Designing a minibinder against an AlpA family phage regulatory protein

The chemical problem at this site is how to cover a patch of leucine, isoleucine and tryptophan side chains that is surrounded by arginines. A binder has to bury the greasy part while accommodating the positive charges next to it. The target is an AlpA family phage regulatory protein from Pseudomonadota, possibly just one domain of it, and the binder has 81 residues.

Target sequence: MSETPHLISLNEACRLTSLSRTAINRWRDLGRFPKAVPMGDRRVAFIRAEVEEWIRDRIAAARGRAA

Starting binder: SEEEEEASEEELEELMGGEVTVKNFDVRANYITRNGKDDPDMARGRLYVMIEALEAEGQISPSEAAELREKAEALIAEIMQ

The two are predicted to dock like this:
Amino acid sequence: MSETPHLISLNEACRLTSLSRTAINRWRDLGRFPKAVPMGDRRVAFIRAEVEEWIRDRIAAARGRAA
Amino acid sequence: SEEEEEASEEELEELMGGEVTVKNFDVRANYITRNGKDDPDMARGRLYVMIEALEAEGQISPSEAAELREKAEALIAEIMQ
């Protein structure tokens, strides 16, 4: 097991993506945002590396269209 | 209309936690790019994410989104210089 996965809160995901909670929740509802990790209550967390990869995917999708 | 005043670092961080709008796009984009020199691809991705959000919410048209992507690329090119 890798010891490198960092869990970030929804608030931290907002800061990382530069999106509001409303925008992230919209992307989650569409199934277009990394899956949340259940915290055993109503809180959710995300794997930071997955959110970063998702951000980079926005570039790759746009560049794939150009290429 | 107080567009001339520069926001403090704390005000900028609070802005980044709010909603992306057409009015605040330039301020948010400047914040992203000035903090993105160490990882320009991440900065570019964050700009693209904001533009997608504006378009998905109906705040901009597809042609306006294309214009903002060109602006975003120009900003990234400057920090890569």

All structures and outcomes here are computational, so every change in binding is predicted, not measured. Each mutant is built on the running best and compared with it. Mutations are always in the binder.

The first mutant is E to R at position 52, in helix 3, where the glutamate rests on target W27 and forms a salt bridge with target R58. It scores far below the starting design. No reliable complex emerges, probably because the reversal turns attraction to R58 into repulsion.

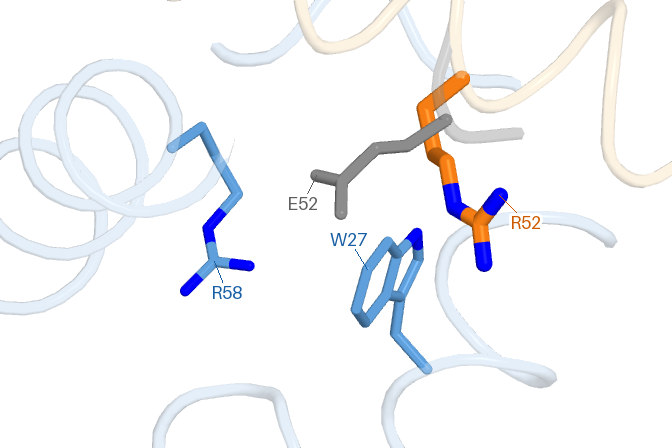
E to R at position 52 beside target W27 and R58, with the old side chain gray, the new one orange and target residues blue. Here and below, any dashes link polar atoms that lie close in one sampled model; the text goes by what most predictions agree on, which may be fewer bonds.

Also in helix 3, M to D at position 42 replaces a methionine lying against target E52, I55 and R56. The calculation strongly disfavors it and cannot place the binder confidently. Aspartate is likely too short and polar to cover I55, and it brings negative charge toward target E52.

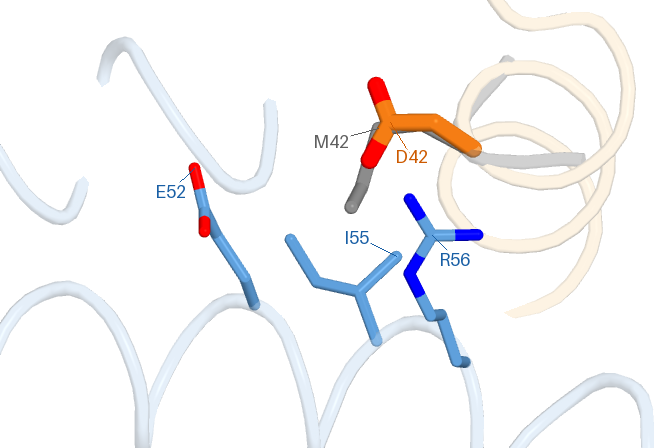
M to D at position 42, overlaid on the earlier design's pose, with target E52, I55 and R56.

V to L at position 20 enlarges a loop residue that grazes target S18. The score is about level, so the starting design stays. Leucine only skims target S18, L19 and S20, while binder R46 loses hydrogen bonds to target S18 and the R15 backbone, at no evident net cost.

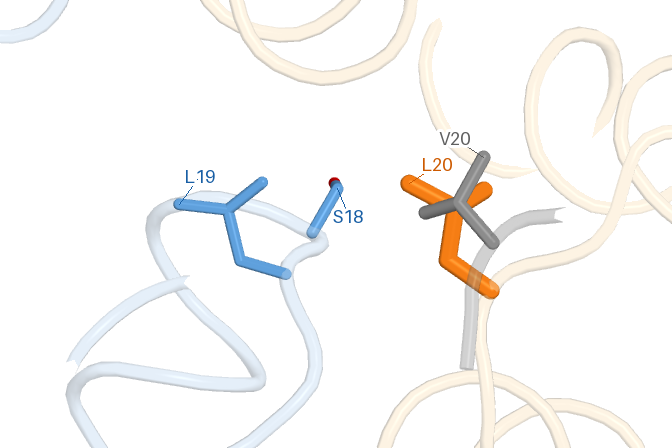
V to L at position 20, with target S18 and L19.

A to Y at position 53 changes a helix 3 alanine that hardly reaches target L19. This mutant scores above the starting design and becomes the running best. The ring settles against target L19, A23 and W27, apparently filling hydrophobic space that alanine leaves empty. That seems to outweigh binder R46 losing the same hydrogen bonds and its contact with target I55.

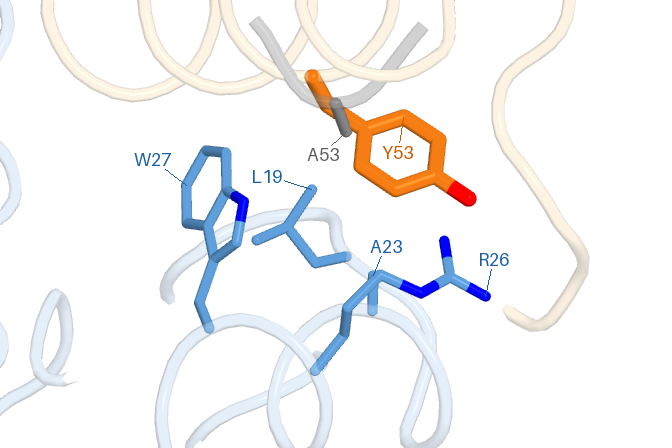
A to Y at position 53, with target L19, A23, R26 and W27.

Next, E to T at position 19 accompanies M to E at position 42. The loop glutamate hydrogen-bonds to target S20, and the methionine covers target E52, I55 and R56. The pair is far inferior by the score, with no dependable binding mode. Either mutation could be responsible, though both acids tried at 42 fit the idea that this position needs a nonpolar side chain.

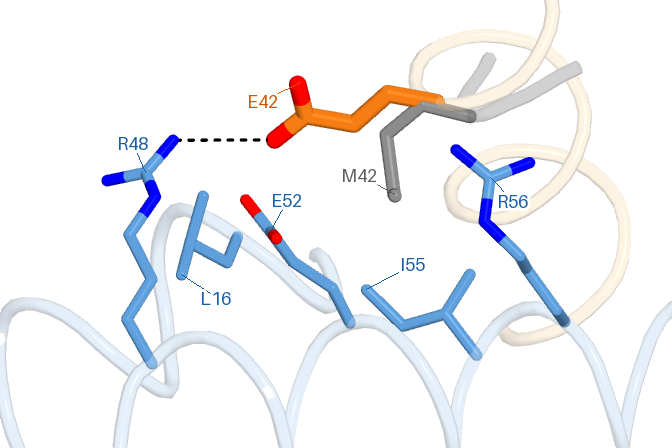
M to E at position 42, with target L16, R48, E52, I55 and R56.

R to Y at position 28 is paired with E to D at position 55. The helix 2 arginine hydrogen-bonds to the target S18 backbone, and the glutamate brushes target R65. The calculation disfavors this mutant. Tyrosine only grazes S18, aspartate makes no lasting contact, and binder E19 lets go of target S20. The missing hydrogen bonds may explain the drop.

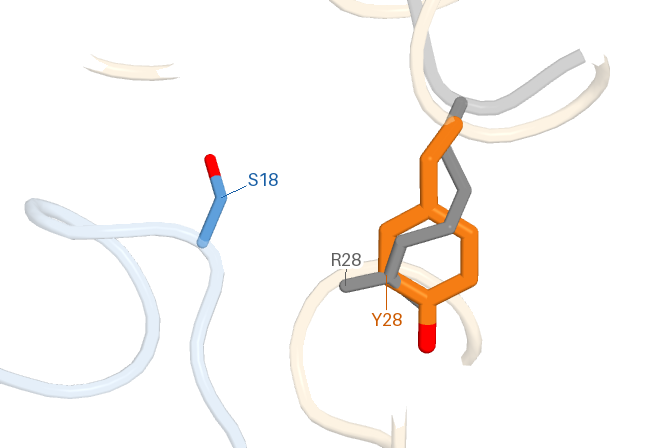
R to Y at position 28, with target S18.

R to Y at position 46 comes with R to W at position 69. R46 lies on target L16 and hydrogen-bonds to its backbone, while R69, in helix 4, touches target A62 near R65. The mutant scores far below the running best, and its placement is uncertain. Rigid rings may fit poorly where flexible arginines sit, but their effects cannot be separated.

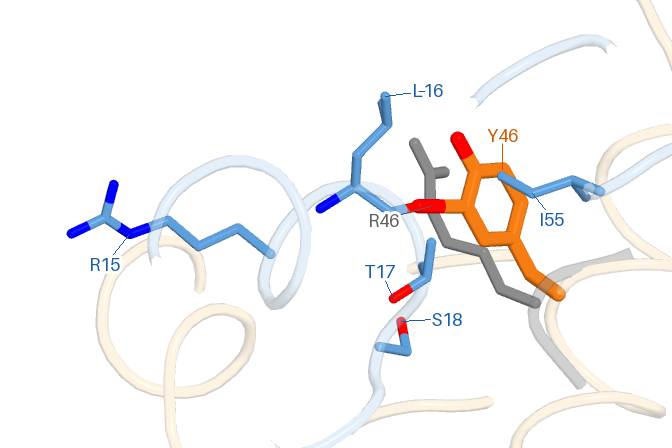
R to Y at position 46, with target R15, L16, T17, S18 and I55.

L to Y at position 12 and A to D at position 56 alter residues in helices 1 and 3 that have no persistent target contact. The result is superior by the score and becomes the running best. Y12 leans on target R15, while D56 hydrogen-bonds to target W27 and pairs with target R32. Both plausibly extend the interface, although neither can take sole credit.

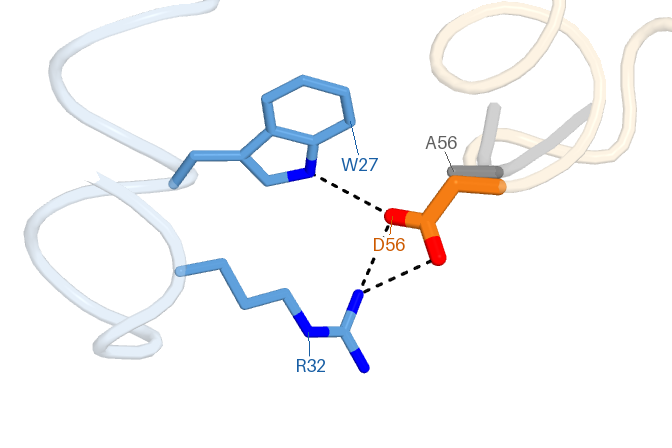
A to D at position 56, with target W27 and R32.

Another mutant combines E to D at position 52, the partner of target W27 and R58, with R to D at position 69, which touches target A62. It is heavily disfavored by the calculation. D52 keeps its partners and both aspartates pair with target R65, yet binder E73 loses its salt bridge to target R63. These contacts do not readily explain so large a fall.

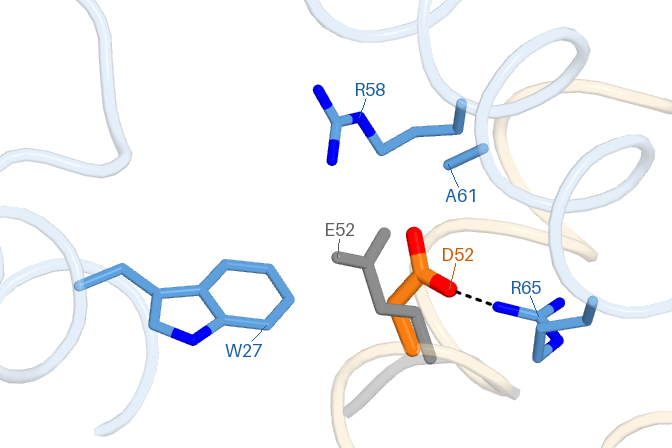
E to D at position 52, with target W27, R58, A61 and R65.

R to S at position 46 and Y to F at position 48 trim the arginine on target L16 and the tyrosine on target I59 and A62. Together they score below the running best. Serine keeps the backbone hydrogen bond but no longer lies against L16, whereas phenylalanine keeps both contacts. Lost packing at 46 is one possible cause, though the missing tyrosine hydroxyl could also matter.

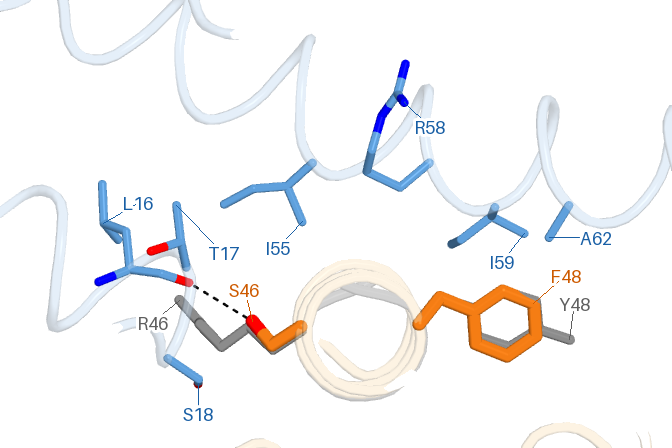
R to S at position 46 and Y to F at position 48, with target L16, T17, S18, I55, R58, I59 and A62.

In the loops, E to D at position 19 shortens the partner of target S20, and D to N at position 39 neutralizes a residue now only grazing target R56. The score is essentially unchanged, and the running best stays. Both contacts survive, which suggests that these conservative swaps are tolerated.

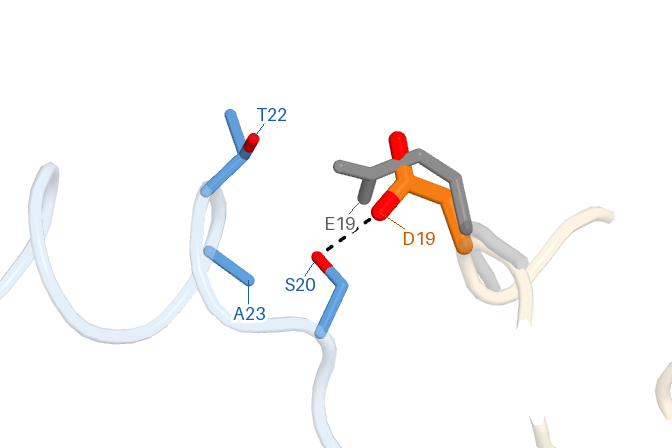
E to D at position 19, with target S20, T22 and A23.

D to Y at position 39, at the fringe of target R56, is then tried with Y to D at position 48, whose ring covers target I59 and A62. This scores far lower and yields no trustworthy complex. Putting a charge on that nonpolar patch is a likely cause, though the added bulk at 39 may contribute.

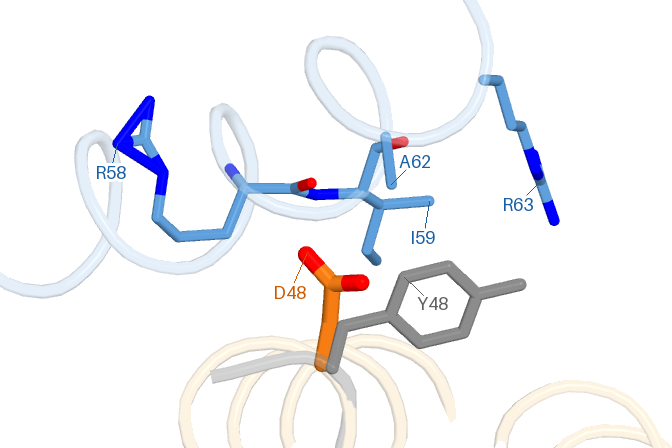
Y to D at position 48, overlaid on the earlier design's pose, with target R58, I59, A62 and R63.

E to A at position 19 and R to K at position 69 replace the residues that meet target S20 and A62, respectively. By the score, the mutant is greatly inferior. Both contacts become faint, and binder Y48 and V49 slip off target I59 and I55. The mutations may together loosen the seating of helix 3.

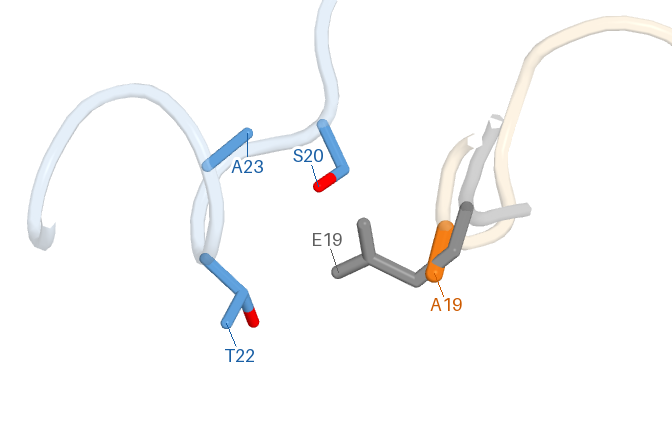
E to A at position 19, with target S20, T22 and A23.

R to F at position 46 is combined with Y to S at position 53. The arginine holds target L16, and the tyrosine contacts target L19, A23 and W27 while hydrogen-bonding to target R26. The calculation disfavors the pair by a wide margin and finds no convincing arrangement. Serine presumably reopens the space tyrosine fills, and phenylalanine has no side-chain donor for the L16 backbone.

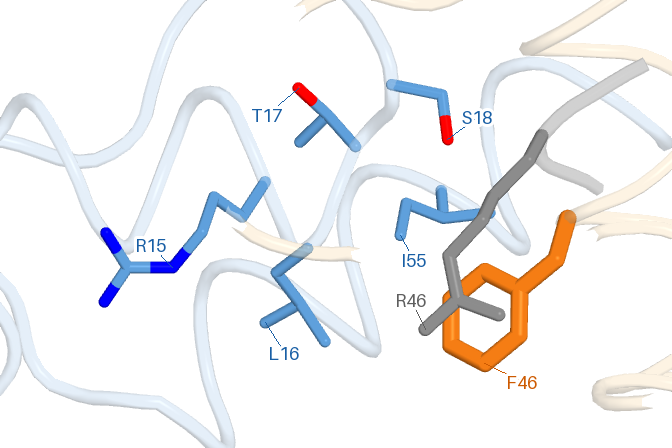
R to F at position 46, with target R15, L16, T17, S18 and I55.

G to A at position 18 changes a loop residue skimming target S20, while E to D at position 52 again shortens the partner of target W27 and R58. The mutant scores below the running best. Alanine has no stable contact, D52 trades both partners for target R65, and binder Y12 leaves target R15. Glutamate's reach may matter, but aspartate keeps those partners in the earlier mutant and is never tested alone.

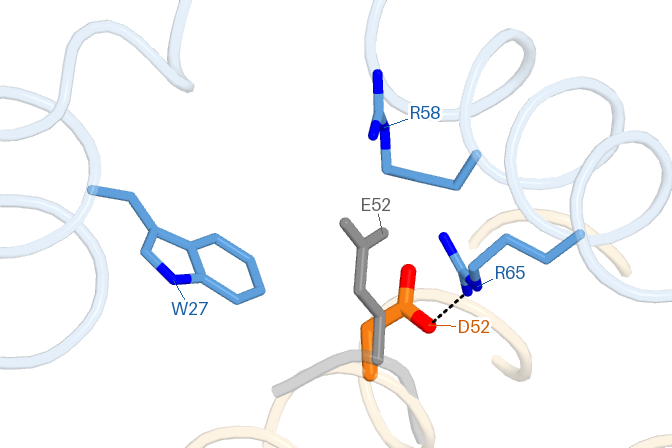
E to D at position 52, with target W27, R58 and R65.

R to A at position 44 removes an arginine lying on target I59 near R63, and R to K at position 46 replaces the one holding target L16. The combination is inferior by the score. Alanine scarcely reaches the target, lysine touches L16 and S18 without the backbone hydrogen bond, and binder V49 loses target I55. These losses seem to outweigh any relief of repulsion from R63.

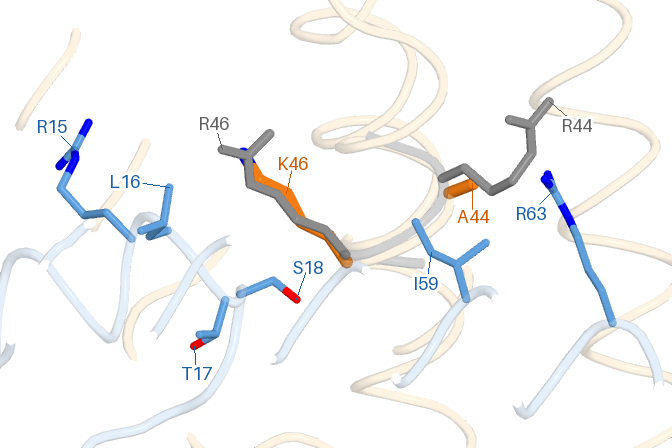
R to K at position 46 and R to A at position 44, with target R15, L16, T17, S18, I59 and R63.

L to N at position 15 changes a helix 1 residue with no regular target contact, and I to V at position 32 shortens a helix 2 residue resting on target S18. The calculation favors this mutant, making it the running best. Asparagine still makes no lasting contact and valine only brushes S18, so the contacts leave the gain unexplained.

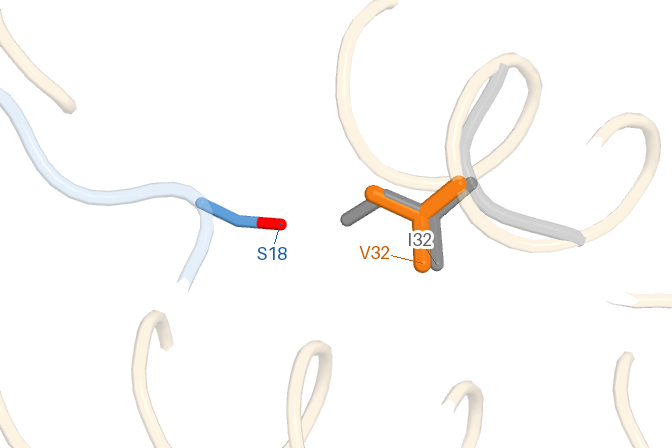
I to V at position 32, with target S18.

R to F at position 28 replaces the hydrogen-bond donor to the target S18 backbone, alongside R to K at position 44, on target I59 near R63. The mutant scores far below the running best. Lysine keeps the old contacts, but phenylalanine merely rests on S18. Although binder Y48 gains target R58, binder Y12, M16 and E19 lose their hold on target R15, S18 and T22, respectively. As with tyrosine at 28, losing the backbone hydrogen bond may unsettle this edge.

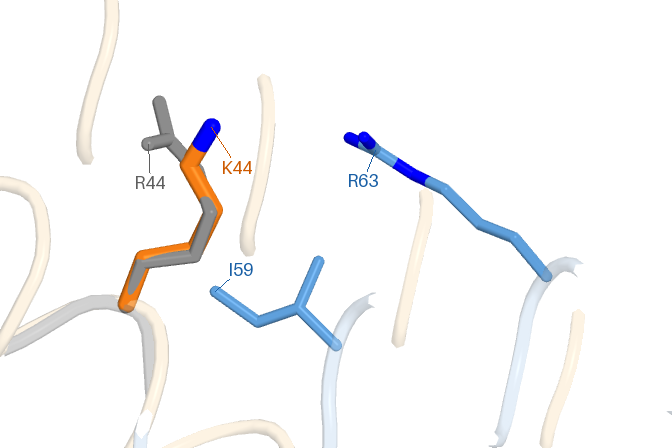
R to K at position 44, with target I59 and R63.

The overall best carries Y12, N15, V32, Y53 and D56. It scores far above the starting design, and its interface is predicted with confidence.

Final binder: SEEEEEASEEEYEENMGGEVTVKNFDVRANYVTRNGKDDPDMARGRLYVMIEYLEDEGQISPSEAAELREKAEALIAEIMQ

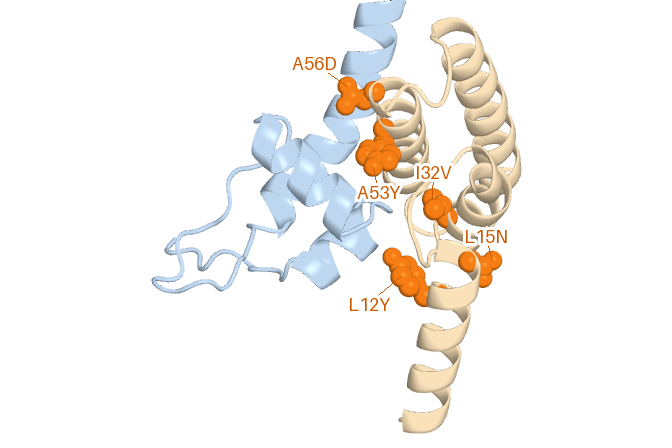
The final complex, with the target pale blue, the binder pale orange and side chains that differ from the start as orange spheres.

For this target, the predictions favor a hydrophobic face on binder helix 3: methionine at 42 against target I55, an aromatic ring at 48 over target I59 and A62, and tyrosine at 53 against target L19, A23 and W27. Binder V49, never varied, sits between them on target L19, W54 and I55.

Around that face, the favored design places acids opposite target arginines, with binder E52 meeting R58, D56 meeting R32, E57 meeting R26 and E73 meeting R63. It keeps arginines at 28 and 46 for the backbone of target S18 and L16, an acid at 19 for target S20, and tyrosine at 12 on target R15.

The calculation most clearly disfavors aspartate at 42 and arginine at 52. Paired mutations also argue, less directly, against an acid at 48, a small residue at 53, rings at 28 or 46, and shortening E52. Every mutant that replaces binder R44 or R69 scores lower, even though both sit near target arginines, so removing a like charge or adding a salt bridge does not ensure better predicted binding.